# Tuning a minibinder for a DUF5082 protein

The target is a DUF5082 domain-containing protein from Weissella.

Target sequence: MGQSELDKVKEAANKAINSKVANFRKEYDSKMGQHKQIAQKLERLKDAKRLAEREMSELNSFKSKVNREVKKTAQGSFKGSRRKKFEQSSEQIIKAVKSEYDKNQDEINALNRKIAKLEFEESSVGGAMAEINATISGLMAAIK

Starting binder: MTERNKKRLKRLEKLIDKWGDDAVKNGDFKNDEEWQKKIKKRTDAIKKELLGSFEKFLEKLEKVQKILEEVS

Folding the sequences together gives this model.
């Protein structure tokens, strides 16, 4: 093979490598965009979690207040079967507030599961980006 | 406030109204209109305080609900 033909073979090989590198850089940029979107969603979800946990503390205080005020009303005001009927009506309010407390806890649990899922996805995308960079580095080292 | 959270507030209001009515109906009243007024005043004050507190809680919870919808 003559010198000019060897130069053409090298140029064609380098052109193919450069084309592959360009494609991998586009894929890297796409993954970077995905990574940034996941990070932004995580920041917002973690803020929502902090707010929800603060509100959970306030709702627990509210639940305790309802229990106290309803029981105080019963203690000084009622006798016999009338007291029992009032206490039964009071229990319905206490149960309703406890149901609202449990709903809020369920929402926090769901929020934690969503955060864990997105953290796994963020790590997976980050790993893919590192792998693409390693491939690019290997291809660039092959250019003659 | 969302319709979902308005319904939650209305449900609690209905239960507190029933509770207040039951307090007046089942109170130990020997011919005492003043005692009935005292019990109603107390249950109305508790109603106002509890519904006000719960409404504020739902308003704050609505911020969390909106973030979850936006992220979904």
């Amino acid at each position: 093979m003559g010198q000019s033909e060897l130069d053409k073979v090298k140029e064609a090989a380098n052109k193919a490598i450069n084309s592959k590198v360009a494609n991998f850089r586009k894929e890297y940029d796409s993954k970077m965009g995905q990574h940034k979107q996941i990070a932004q969603k995580l920041e917002r979800l973690k803020d929502a979690k902090r707010l929800a946990e603060r509100e959970m503390s306030e709702l627990n205080s509210f639940k305790s207040k309802v229990n106290r005020e309803v029981k105080k009303t019963a203690q000084g005001s009622f006798k016999g079967s009338r007291r029992k009927k009032f206490e039964q009506s009071s229990e319905q309010i206490i149960k309703a507030v406890k149901s609202e407390y449990d709903k809020n806890q369920d929402e926090i649990n769901a929020l934690n599961r969503k955060i864990a899922k997105l953290e796994f996805e963020e790590s997976s995308v980050g790993g893919a980006m590192a792998e693409i960079n390693a491939t690019i580095s290997g291809l660039m080292a092959a250019i003659k | 406030m969302t319709e979902r959270n308005k319904k939650r507030l209305k449900r609690l209001e209905k239960l507190i109204d029933k509770w207040g009515d039951d307090a007046v109906k089942n109170g130990d009243f020997k011919n005492d209109e003043e005692w009935q007024k005292k019990i109603k005043k107390r249950t109305d004050a508790i109603k106002k305080e509890l519904l006000g507190s719960f409404e504020k809680f739902l308003e704050k919870l609505e911020k969390v609900q909106k973030i979850l919808e936006e992220v979904s």

Every structure here is modelled, and every effect on binding is predicted from those models, not measured.

## 1. What do alanine at 27 and lysine at 42 do?

The starting binder, our first template, takes G to A at position 27 and R to K at position 42. G27's backbone hydrogen-bonds to target R82, while R42 makes a salt bridge with target E69 and a hydrogen bond to T73.

Predicted affinity is about the same. Both new residues only graze the target, suggesting those bonds are dispensable.

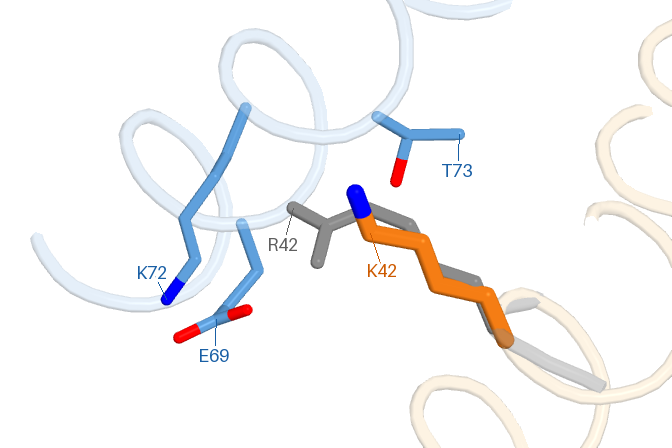
R to K at position 42 near target E69, K72 and T73, with the old side chain gray, the new one orange and target residues blue. Each close-up shows one of several predicted models, with close polar atoms joined by dashes; a bond that most other predictions lack is treated as absent in the text.

## 2. What follows from substitutions on both helices?

This variant has K to S at position 14, I to L at 16, N to A at 26 and F to I at 57. K14 has no steady partner, I16 grazes target I93, N26 lies against F78 and R82, and F57 meets E55, L59 and N104.

Predicted affinity barely moves, although the pose differs. L16 reaches target F62, K65, V66 and E69, and A26 contacts R82, while S14 and I57 hold nothing steadily. Gains and losses may cancel.

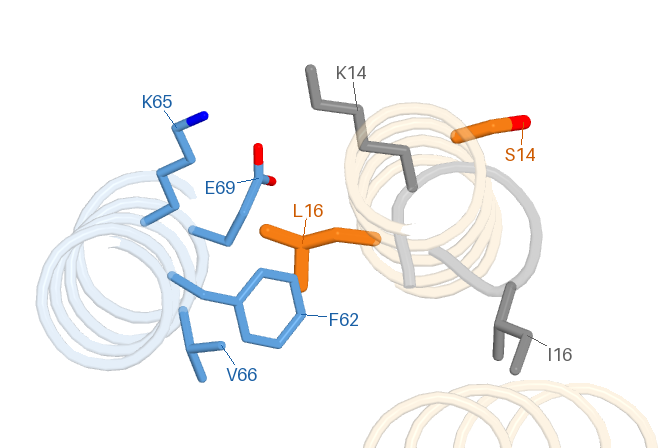
I to L at 16 and K to S at 14, with target F62, K65, V66 and E69 and the old binder overlaid on the new pose.

## 3. Can position 50 be polar?

The substitution is L to N at position 50, where leucine rests on target F62 and V66.

Predicted affinity holds steady. N50 touches F62 and K65, so a small, neutral polar group seems tolerable.

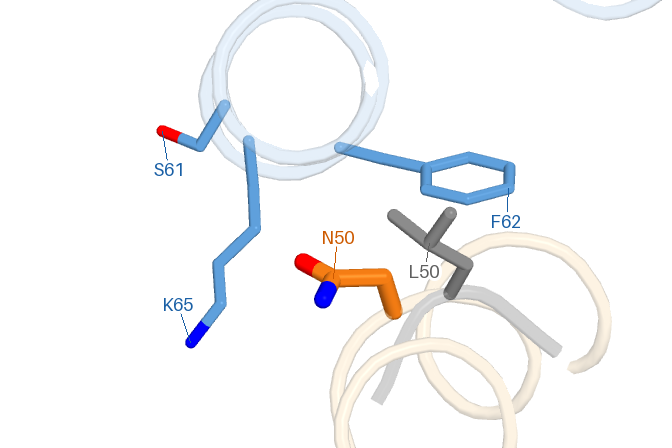
L to N at 50 near target S61, F62 and K65, with the old binder overlaid on the new pose.

## 4. How does a positive charge fare at 65?

Next is Q to R at position 65, where glutamine only brushes target E107.

Predicted affinity is lower, even though R65 forms a salt bridge with E107. The contacts do not explain the drop.

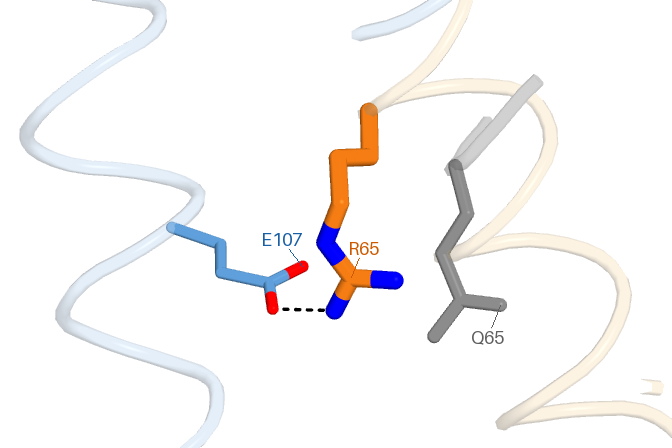
Q to R at 65 beside target E107.

## 5. What happens when charged residues are exchanged?

The substitutions are R to K at position 8, K to I at 25, D to E at 28 and E to S at 70. R8 pairs with target E100 and E70 with target R44. D28 bonds to S77 backbone to backbone, and K25 is free.

Predicted affinity is essentially unchanged, probably because the partners persist: K8 keeps E100, E28 keeps S77, and S70 hydrogen-bonds to R44. I25 stays free.

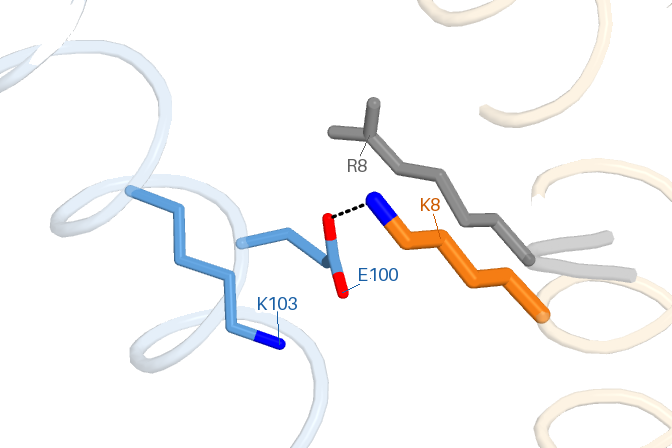
R to K at 8 near target E100 and K103.

## 6. What does alanine at 26 do alone?

N to A at position 26 removes the amide lying against target F78 and R82.

Predicted affinity is higher, and this becomes the template. A26 rests on target F86, and binder D22 now packs against K85 and F86. A methyl group plausibly suits that aromatic surface, although it brings no net gain among variant 2's substitutions.

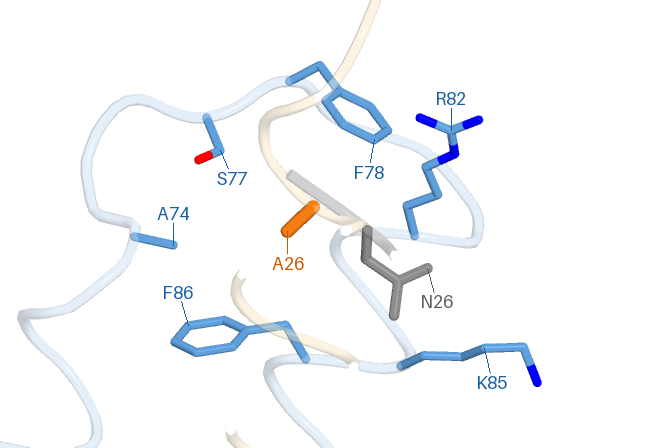
N to A at 26 near target F78, R82, K85 and F86.

## 7. Does the length of the acid at 49 matter?

E to D at position 49 shortens a side chain that packs and pairs with target K65.

Predicted affinity stays level. D49 keeps the salt bridge, so the extra length appears unnecessary.

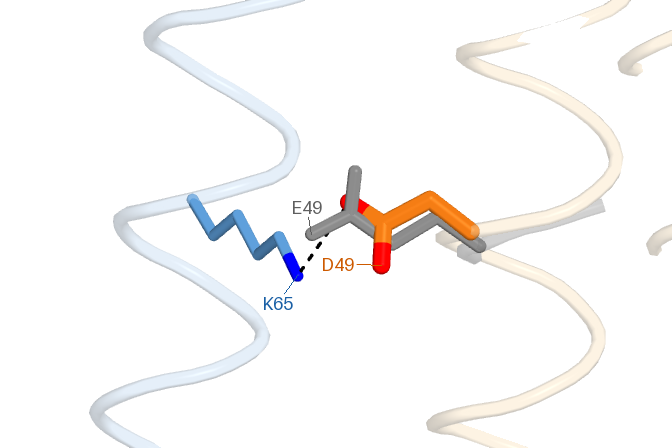
E to D at 49 beside target K65.

## 8. What about reshaping the second helix's hydrophobic face?

This variant combines F to I at position 57 with V to L at 64. F57 touches target E55, L59 and N104, and V64 touches L51 and A52.

The pair gives higher predicted affinity and is carried forward. I57 adds target M56, L64 moves to L45, A48, K49 and L111, and binder R8 gains hydrogen bonds to E100's backbone and N104. The helix may seat better, but neither substitution is tested alone.

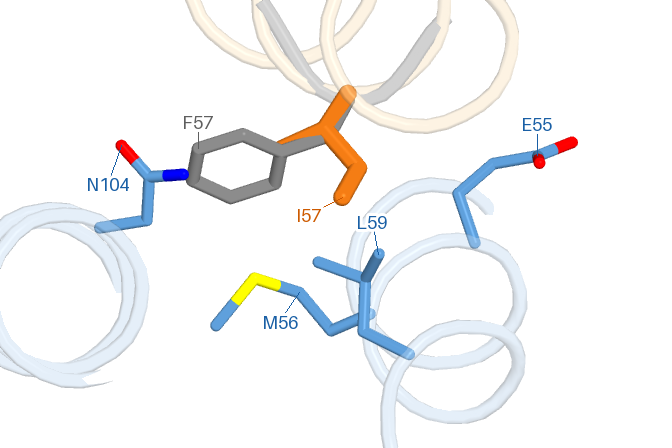
F to I at 57 near target E55, M56, L59 and N104, with the old binder overlaid on the new pose.

## 9. How do aromatics fare at 25 and 64?

Here we have K to Y at position 25 and L to F at 64. K25 skims target F78 and R82, while L64 contacts L45, A48, K49 and L111.

Predicted affinity is much as before. Y25 engages R82 and F64 reaches I115, but binder L68 loses target L111, so the bulk may just redistribute contacts.

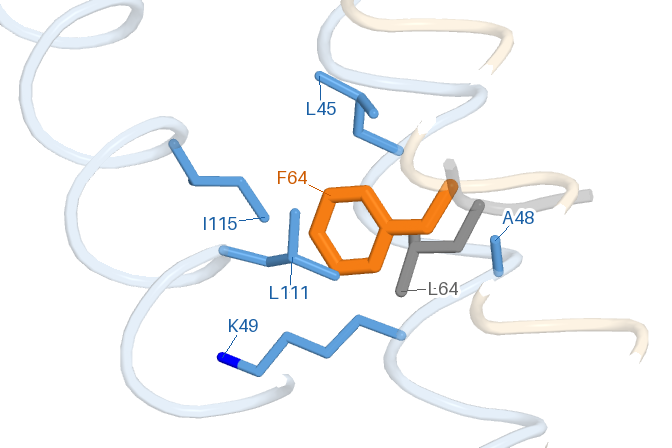
L to F at 64 among target L45, A48, K49, L111 and I115.

## 10. How much does size matter at 61?

L to S at position 61 trims a side chain lying across target N104, E107 and I108.

The result is lower predicted affinity. S61 scarcely reaches E107, the pose shifts, and binder R8 loses its hydrogen bonds to E100's backbone and N104. Leucine's nonpolar bulk probably steadies this region.

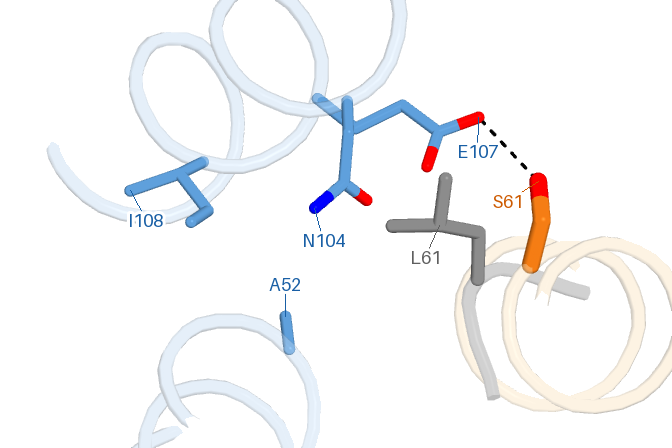
L to S at 61 near target A52, N104, E107 and I108.

## 11. What about rings at 28 and 61?

The substitutions are D to Y at position 28 and L to H at 61. D28 grazes target R82, and L61 spans N104, E107 and I108.

Predicted affinity is lower. Y28 leans on R82, but H61 retains only E107, and binder R8 loses the same bonds. Variant 10 makes the polar residue at 61 the likelier cause.

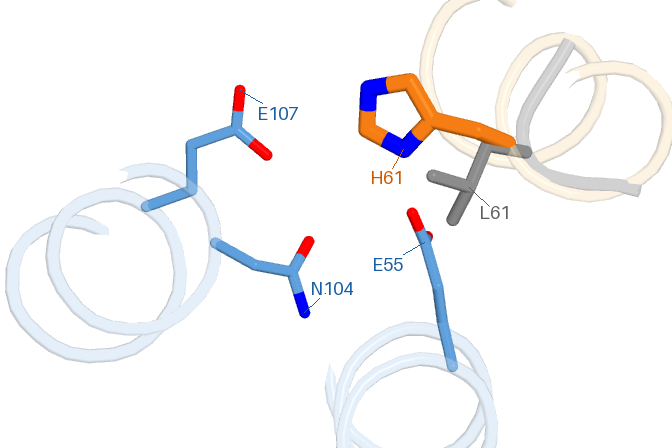
L to H at 61 near target E55, N104 and E107, with the old binder overlaid on the new pose.

## 12. How does methionine at 61 fare with first-helix changes?

This variant makes R to W at position 11, I to V at 16, D to E at 22 and L to M at 61. R11 pairs with target E100, I16 touches F62 and I93, D22 meets K85, F86 and S89, and L61 covers N104, E107 and I108.

Predicted affinity is comparable. W11 finds A96, V16 keeps I93, and E22 touches F86 and S89. M61 preserves all three of leucine's partners, consistent with a preference for long nonpolar chains.

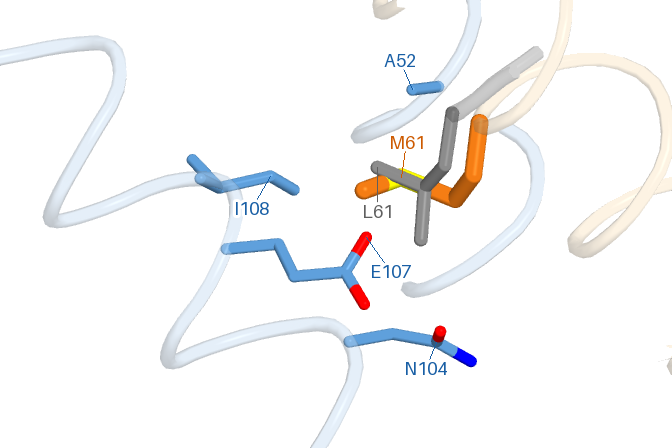
L to M at 61 near target A52, N104, E107 and I108.

## 13. What does a new set of nonpolar side chains do?

The substitutions are L to M at position 12, A to I at 26, R to I at 42 and F to L at 54. L12 touches target A96, V97 and E100, and A26 touches F86. R42 pairs with E69, while F54 covers L59, V97 and E100.

Predicted affinity shows no real change. I26 spreads onto F78, R82 and K85, perhaps offsetting losses: M12 and L54 leave V97, and I42 leaves E69.

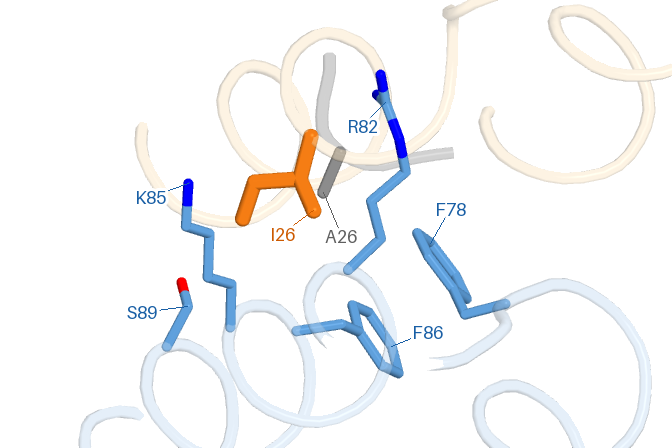
A to I at 26 near target F78, R82, K85 and F86, with the old binder overlaid on the new pose.

## 14. What does phenylalanine do in the loop?

D to F at position 28 replaces an acid that hardly reaches target R82.

Predicted affinity stays put. F28 lies against R82, a contact that apparently adds little.

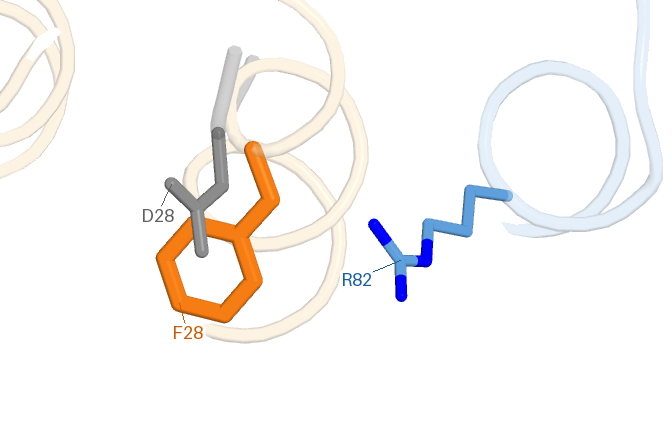
D to F at 28 beside target R82.

## 15. Can position 57 be smaller?

I to V at position 57 shortens the residue touching target E55, M56, L59 and N104.

Predicted affinity is similar. V57 gives up only L59, so the smaller branched chain seems sufficient.

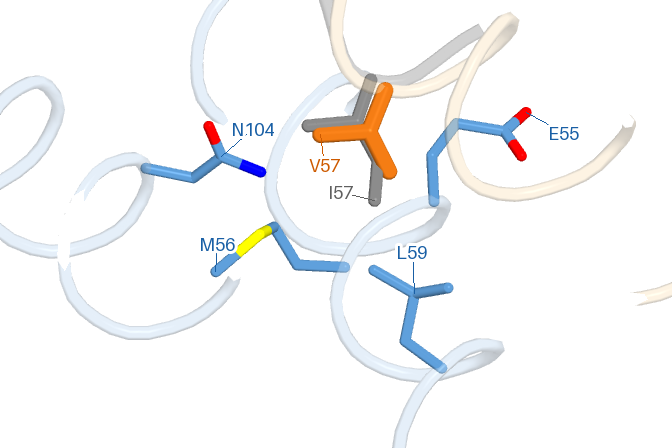
I to V at 57 near target E55, M56, L59 and N104.

## 16. What happens with glycine in the second helix?

This variant has K to M at position 30, E to D at 49, L to G at 64 and V to N at 71. K30 is free and E49 pairs with target K65. L64 contacts L45, A48, K49 and L111, and V71 contacts K41 and L118.

Predicted affinity is higher, making this the template. D49 keeps K65, G64 barely brushes the target, and M30 and N71 have no steady partners. Elsewhere, binder R4 and R8 gain salt bridges to target E107, and S53 hydrogen-bonds to E55. Less bulk may let the helices settle differently, but no single substitution can be credited.

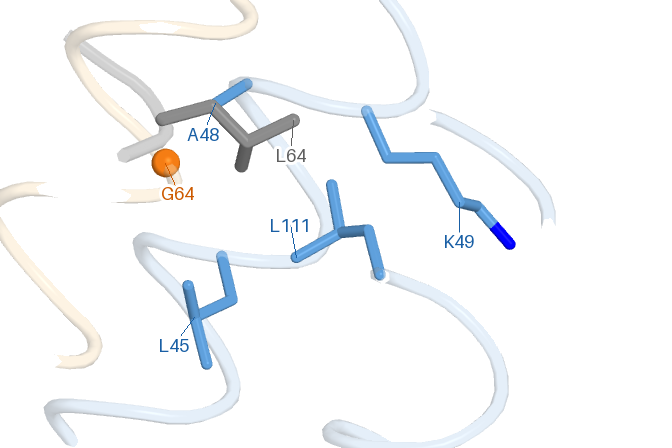
L to G at 64 near target L45, A48, K49 and L111.

## 17. How do proline and polar replacements fare?

The substitutions are L to Q at position 15, D to P at 49, L to K at 58 and L to Q at 68. L15 skims target Q92, I93 and A96, and L58 skims N104. D49 pairs with K65, while L68 rests on L45, L111 and K114.

Predicted affinity is far lower, and the pose shifts. Q15 remains marginal and K58 bonds to E100 and N104, but binder R8 loses its salt bridge to E100. P49 trades K65 for F62, and Q68 leaves L45. A mid-helix proline and lost leucines could both disturb the fold.

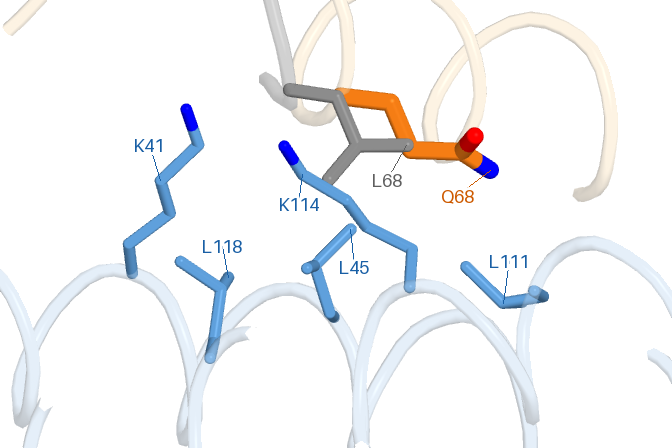
L to Q at 68 near target K41, L45, L111 and K114.

## 18. What do positive charges at 23 and 50 do?

Here we make L to M at position 15, A to R at 23, L to K at 50 and I to L at 67. L15 grazes target Q92, I93 and A96, and A23 touches F86. L50 sits on F62 and V97, and I67 on K41, R44 and L45.

The variant has much lower predicted affinity. M15 packs more fully, R23 pairs with target E69 and K50 with E58, while L67 leaves K41. The pose shifts, and binder L12 loses A96, V97 and E100. Charges on hydrophobic patches may be responsible, though neither is tested alone.

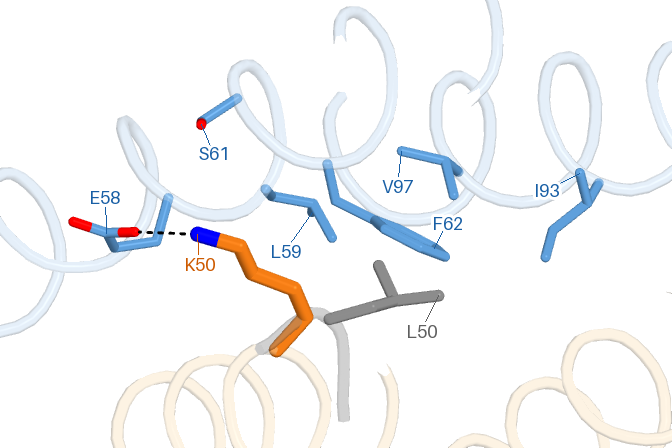
L to K at 50 near target E58, L59, F62 and V97.

## What does this target want?

The best design is variant 16, with far higher predicted affinity than the starting binder.

Final binder: MTERNKKRLKRLEKLIDKWGDDAVKAGDFMNDEEWQKKIKKRTDAIKKDLLGSFEKILEKLEKGQKILEENS

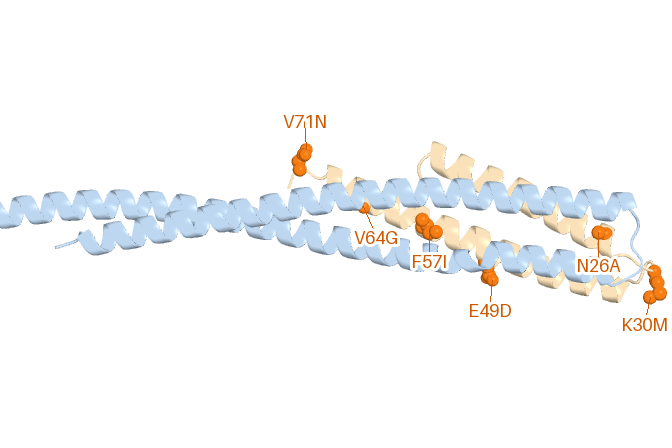
The final complex, with the target pale blue, the binder pale orange and side chains that differ from the start as orange spheres.

The predictions favor a largely nonpolar face across both binder helices. L12, I16, L50 and F54 cover the target's F62, I93 and V97 region, and I67 and L68 meet L45. W19, never varied, packs around target F86 and I93 and hydrogen-bonds to S90.

Position 26 does well with alanine against target F86, and 57 accepts isoleucine or valine. Position 61 appears to need a long nonpolar chain, leucine or methionine, while 64 needs no bulk. Around this face, binder arginines at 4 and 8 pair with target E107, R8 also with E100, and an acid at 49 with K65.

The predictions discourage polar residues at 61 and arginine at 65. Less certainly, they argue against proline at 49, polar replacements for the leucines at 58 and 68, and positive charges at 23 and 50. A new salt bridge is no guarantee of higher predicted affinity.